Designing an antibody against Veg protein

The target is Veg protein from Candidatus Limadaptatus, or possibly one domain of it. Its site spans helices, strands and loops, mixing hydrophobic and charged side chains with an acidic tail. The binder is an antibody Fv, numbered sequentially along each chain.

Target sequence: MRDSGKSILETKDGVRRLKGVPLLVRIDSGRGKTTVVRGRVDGVFPAVFTLRLDNGEIRSFSYSDVHTRGVMFLPPDDDKT

Starting antibody: VH: EVQLVESGGGLIQPGGSLRLSCAASGLTDKYYYMHWVRQAPGKGLEWVSVLTYRGRIKYADSVKGRFTISRNNSKNTLYLQMNSLRAEDTAIYYCARYGGSSDGSWGQGTLVTVSS VL: DIQMTQSPSSVSASVGDRVTITCRASQGVDVWLAWYQQKPGKAPQLLIYAASILQSGVPPRFSGSGSGTDFTLTITSLQPEDFASYYCQQRVYKSPRTFGGGTKVEIK

Nothing here is measured in a lab: both the structures and the effects of substitutions are computed. Each mutant is compared with its parent, the best design so far.

We begin with light-chain V31I in CDR-L1, where valine rests against target Leu18 and Val21. Predicted affinity decreases, and no reliable binding pose emerges. The contact may have little room for an extra carbon.

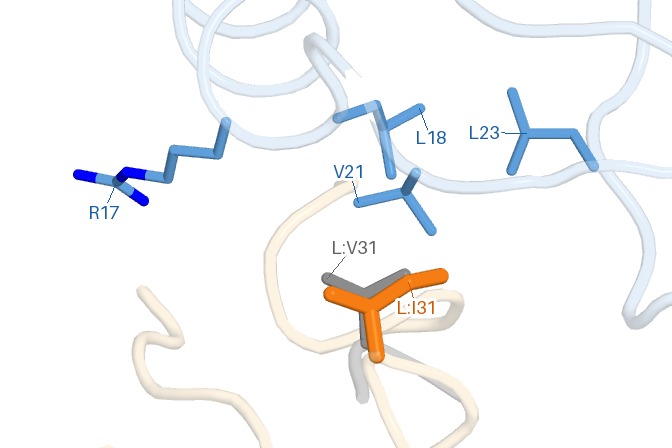
Light-chain V31I near target Leu18 and Val21, with the old side chain gray, the new one orange and target residues blue. Each close-up shows one of several predicted models, with close polar atoms joined by dashes; some don't hold up in repeat predictions, and the text doesn't count them.

Next comes heavy-chain D103I + light-chain W32M. The CDR-H3 aspartate touches target Met72, while the CDR-L1 tryptophan covers target Leu23 and Phe73 through Pro76. Predicted affinity decreases sharply, leaving the pose uncertain. Flexible methionine is probably a poor replacement for a broad ring, though either substitution could be responsible.

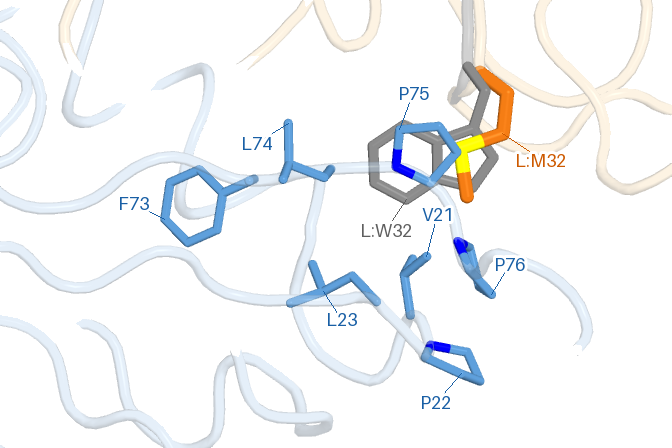
Light-chain W32M beside target Leu23 and Phe73 through Pro76.

Heavy-chain Y31I + D103Y changes that aspartate again, along with a CDR-H1 tyrosine lying on target Thr34 and Val36. The result is a decrease in predicted affinity. With no dependable pose, lost ring packing cannot be separated from lost charge or added bulk.

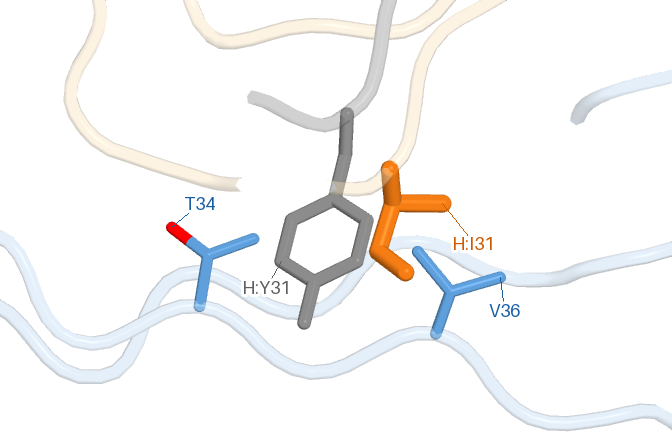
Heavy-chain Y31I beside target Thr34 and Val36.

Heavy-chain S101L + light-chain S56T replaces a CDR-H3 serine with a backbone hydrogen bond to target Arg69, and a CDR-L2 serine that grazes target His67 and Arg69. Predicted affinity holds steady. In a shifted pose, the leucine meets target Leu18 and Phe73 through Pro75, and the threonine meets target Glu10. Lost contacts with target Val36, Met72 and Asp79 may offset these gains.

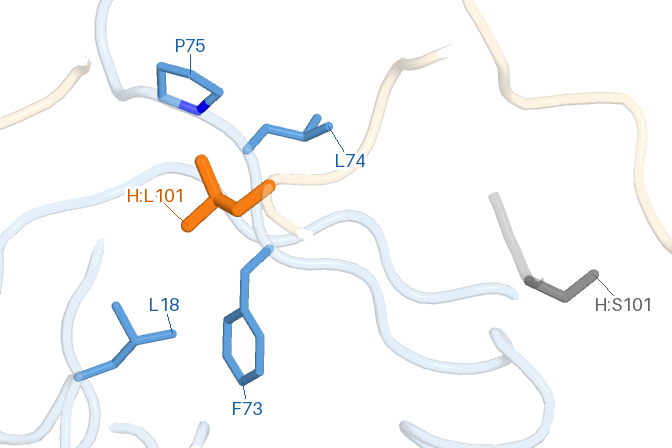
Heavy-chain S101L with target Leu18, Phe73, Leu74 and Pro75.

In CDR-L3, light-chain R91L + S95P changes an arginine that only brushes target Pro75 and a serine with no lasting contact. Predicted affinity is unchanged, and the parent stays. Neither new residue engages the target any further, suggesting that both positions are peripheral.

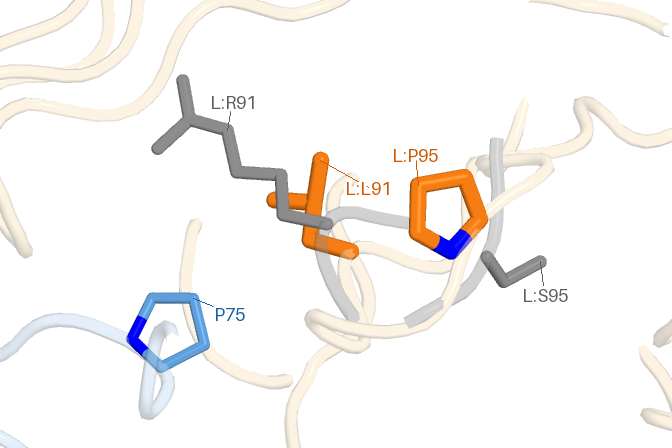
Light-chain R91L + S95P near target Pro75.

Light-chain W32Y + Y93H alters the tryptophan over target Leu23 and Phe73 through Pro76, plus a CDR-L3 tyrosine along target Pro76, Asp77 and Asp78. Predicted affinity decreases, and the pose cannot be placed with confidence. Both rings shrink, so reduced packing is plausible at either position.

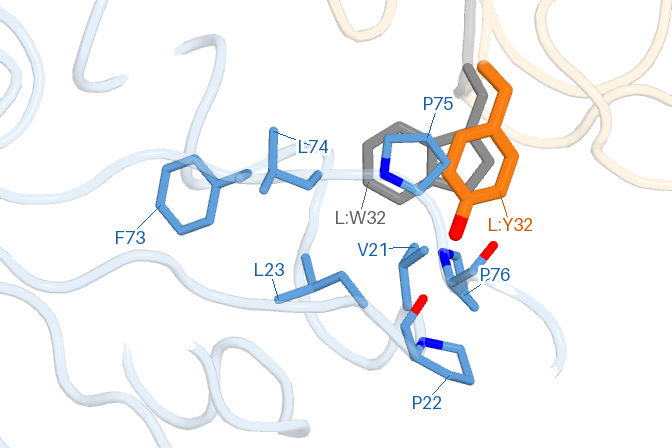
Light-chain W32Y beside target Leu23 and Phe73 through Pro76.

Heavy-chain Y53F removes the hydroxyl from a CDR-H2 tyrosine touching target Val36. Predicted affinity increases, and this mutant becomes the parent. The phenylalanine keeps that contact and adds target Leu74. The pose shifts too, bringing light-chain Trp32 onto target Val21 but taking light-chain Val31 off target Leu18. A nonpolar ring probably suits these hydrophobic strands because it has no hydroxyl to strip of water.

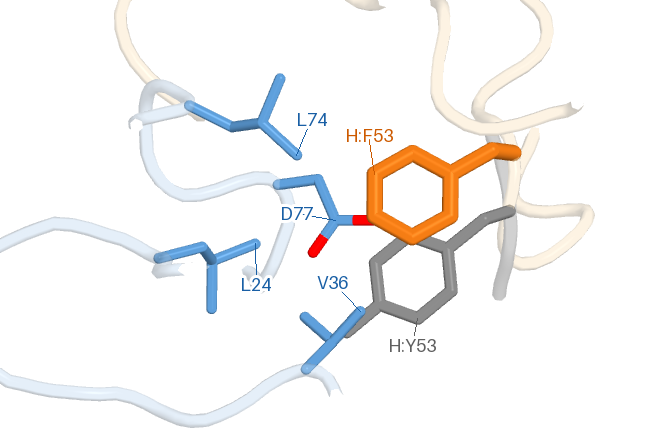
Heavy-chain Y53F with target Leu24, Val36 and Leu74.

Light-chain I53F, in CDR-L2, replaces an isoleucine that now touches only target Gly14. An increase in predicted affinity makes this the new parent. As the pose adjusts, the ring contacts target Gly14, Val15, Leu18, Val66 and Phe73, and light-chain Tyr49 reaches target Met72. Glycine leaves an opening on a helix surface, and phenylalanine likely fills it while reaching the hydrophobic side chains around it.

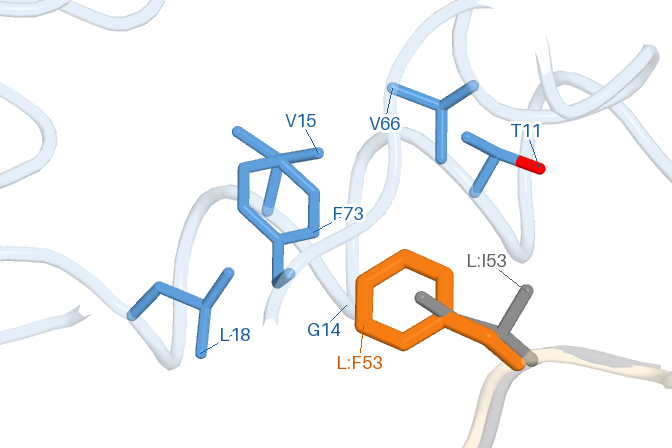
Light-chain I53F among target Gly14, Val15, Leu18, Val66 and Phe73.

Back in CDR-L1, light-chain D30I swaps an aspartate lying against target Val21. Predicted affinity stays level. Isoleucine makes the same lone contact, so a greasier side chain apparently has little more to bury here.

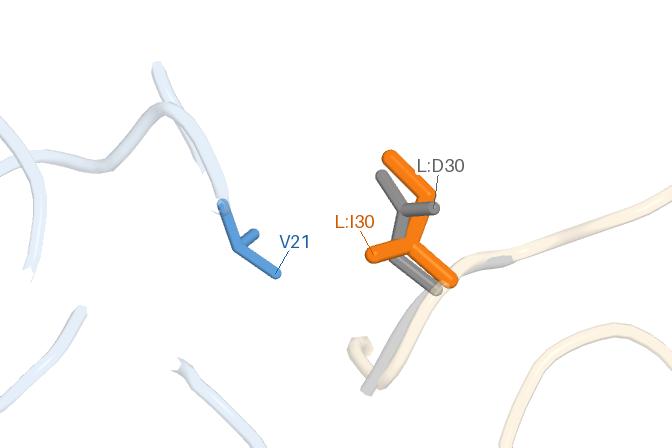
Light-chain D30I next to target Val21.

Heavy-chain T28H changes a CDR-H1 threonine with no consistent target contact. There is no real change in predicted affinity. Histidine finds no partner either, as fits a position outside the interface.

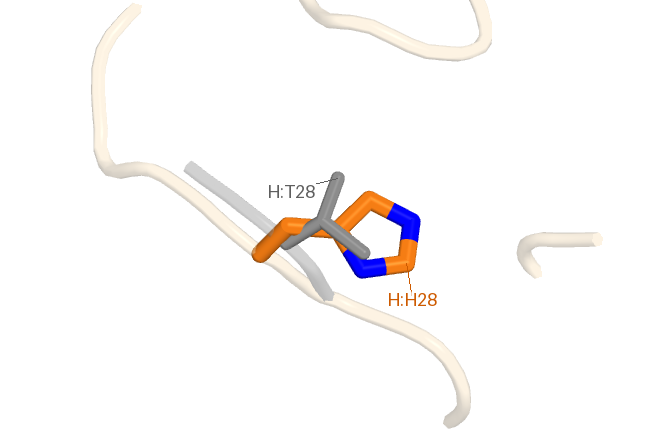
Heavy-chain T28H, with no target residue close enough to draw.

Light-chain Y49L replaces a framework tyrosine that leans on target Arg69 and Met72. Predicted affinity decreases steeply. Leucine holds neither contact, although heavy-chain Asp103 gains a salt bridge to target Arg69. Losing the ring's packing is a possible cause, but this one mutant cannot establish it.

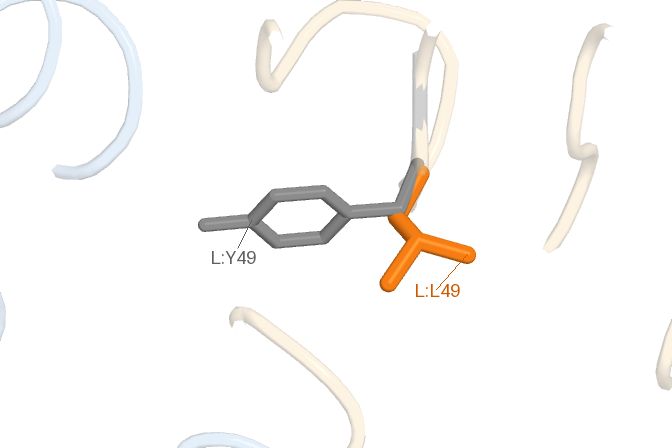
Light-chain Y49L, with no target residue close enough to draw.

Light-chain Y49V puts a smaller residue in place of the same tyrosine, again facing target Arg69 and Met72. Predicted affinity is about the same, and the parent keeps its tyrosine. Valine also loses both contacts, so the ring appears dispensable. The contacts do not explain why leucine fares so much worse.

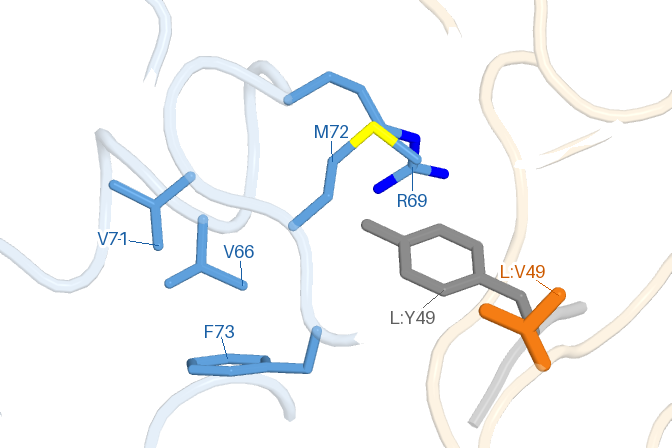
Light-chain Y49V near target Arg69 and Met72.

Heavy-chain S101W enlarges the CDR-H3 serine, which in this parent just skims target Arg26. Predicted affinity decreases. The tryptophan reaches target Val66, Arg69 and Phe73, but the pose moves, pulling light-chain Trp32 off target Phe73 and light-chain Tyr49 off target Met72. Leucine was tolerated here in an earlier pairing, so the bulkier ring may displace more useful packing than it supplies.

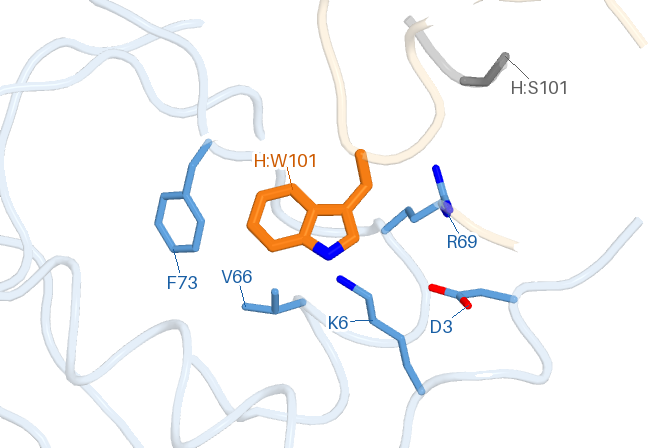
Heavy-chain S101W with target Val66, Arg69 and Phe73.

Heavy-chain F53I revisits the CDR-H2 phenylalanine, now resting on target Leu24 and Val36. Predicted affinity hardly moves, so phenylalanine stays. Isoleucine keeps only target Val36, while nearby residues gain hydrogen bonds to target Pro75 and Asp77. Nonpolar character may matter more here than aromaticity.

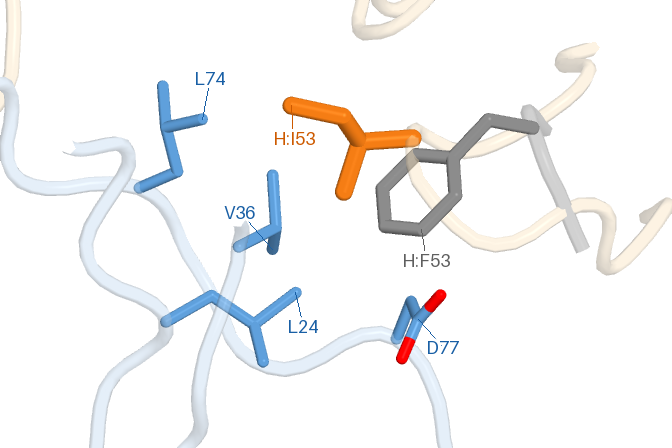
Heavy-chain F53I with target Leu24 and Val36.

Heavy-chain Y33K + light-chain Q55L replaces a CDR-H1 tyrosine at the fringe of target Leu24, Pro75 and Asp77, and a CDR-L2 glutamine grazing target Arg69. The pair leaves predicted affinity unchanged. Lysine forms a salt bridge with target Asp77 and leucine settles against target Arg69. However, heavy-chain Asp29 loses its salt bridge to target Arg26, so the gains and losses may cancel.

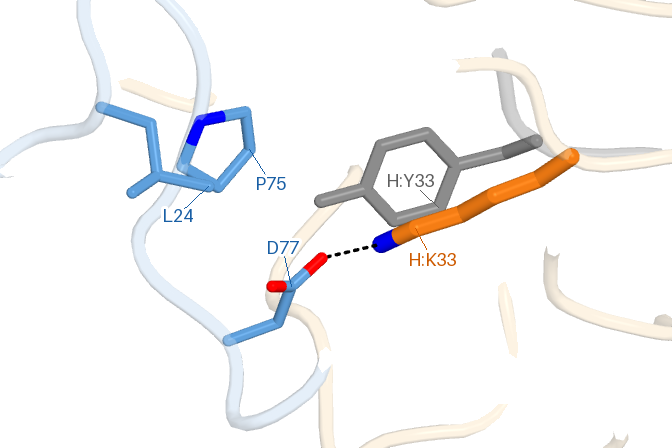
Heavy-chain Y33K near target Leu24, Pro75 and Asp77.

Light-chain L54F + R91L combines a change at a CDR-L2 leucine, which has a backbone hydrogen bond to target Arg69, with one at the arginine brushing target Pro75. Predicted affinity increases, and both substitutions pass into the parent. The phenylalanine keeps the hydrogen bond and adds packing against target Glu10, while light-chain Leu91 remains marginal. Hydrogen bonds also appear from heavy-chain Tyr33 to the backbone of target Pro75, and from the backbone of light-chain Pro60 to target Lys6. Wider coverage of the helix may help, but neither substitution is tested alone.

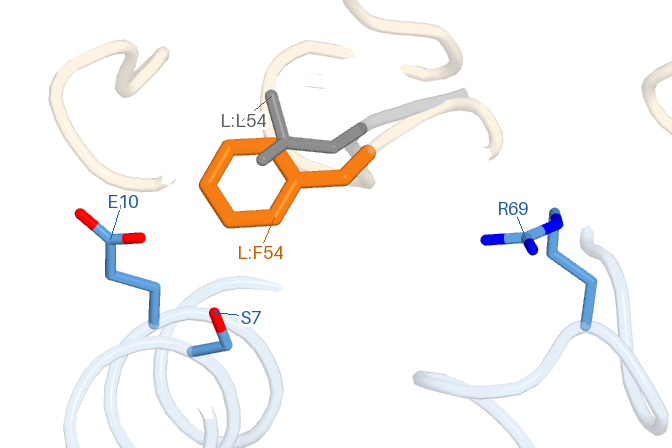
Light-chain L54F with target Ser7, Glu10 and Arg69.

Heavy-chain F53V + G100P changes the phenylalanine on target Leu24 and Val36, and a CDR-H3 glycine in light contact with target Arg26 and Met72. Predicted affinity decreases. Valine trades target Leu24 for Leu74, proline presses on target Met72, and the hydrogen bond to target Lys6 disappears. Valine may be too small, or proline may restrict the loop unfavorably.

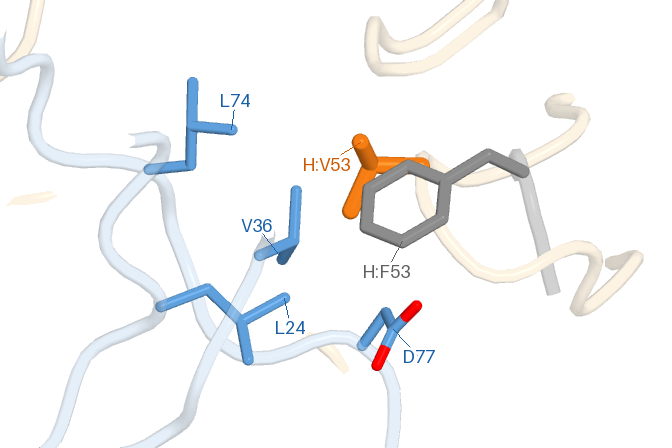
Heavy-chain F53V with target Leu24, Val36 and Leu74.

The best design overall carries heavy-chain Y53F and light-chain I53F + L54F + R91L. Its modelled interface is confident, and predicted affinity shows a large increase over the start.

Final antibody: VH: EVQLVESGGGLIQPGGSLRLSCAASGLTDKYYYMHWVRQAPGKGLEWVSVLTFRGRIKYADSVKGRFTISRNNSKNTLYLQMNSLRAEDTAIYYCARYGGSSDGSWGQGTLVTVSS VL: DIQMTQSPSSVSASVGDRVTITCRASQGVDVWLAWYQQKPGKAPQLLIYAASFFQSGVPPRFSGSGSGTDFTLTITSLQPEDFASYYCQQLVYKSPRTFGGGTKVEIK

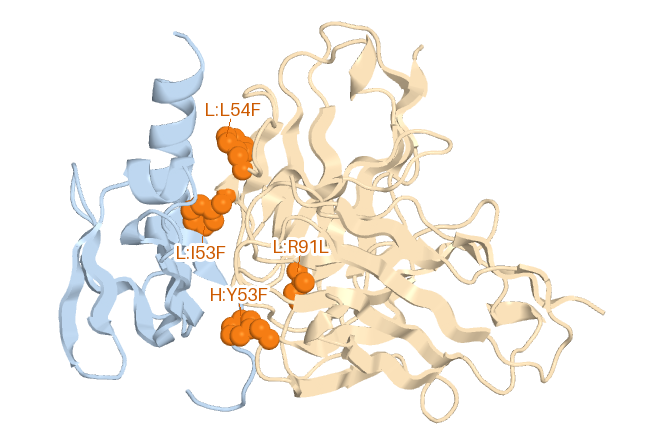
The final complex, with the target pale blue, the antibody pale orange and side chains that differ from the start as orange spheres.

The predictions favor nonpolar side chains fitted to the target's hydrophobic patches. Phenylalanine at light-chain position 53 suits the surface formed by target Gly14, Val15, Leu18, Val66 and Phe73. Heavy-chain position 53 does well with phenylalanine or isoleucine against target Val36. Light-chain Trp32 covers target Val21, Leu23 and Phe73 through Pro76 and looks worth keeping, as do light-chain Tyr93 and heavy-chain Tyr31, though each is only replaced in double mutants. Light-chain Phe54 beside target Glu10 is favored together with light-chain Leu91.

Around this packing, the model pairs heavy-chain Asp29 with target Arg26, and heavy-chain Arg54 with target Asp77 and Asp78. The predictions argue against isoleucine at light-chain 31, leucine at light-chain 49 and tryptophan at heavy-chain 101, and they suggest caution in replacing heavy-chain Asp103. New contacts seem to offer little when they cost existing ones.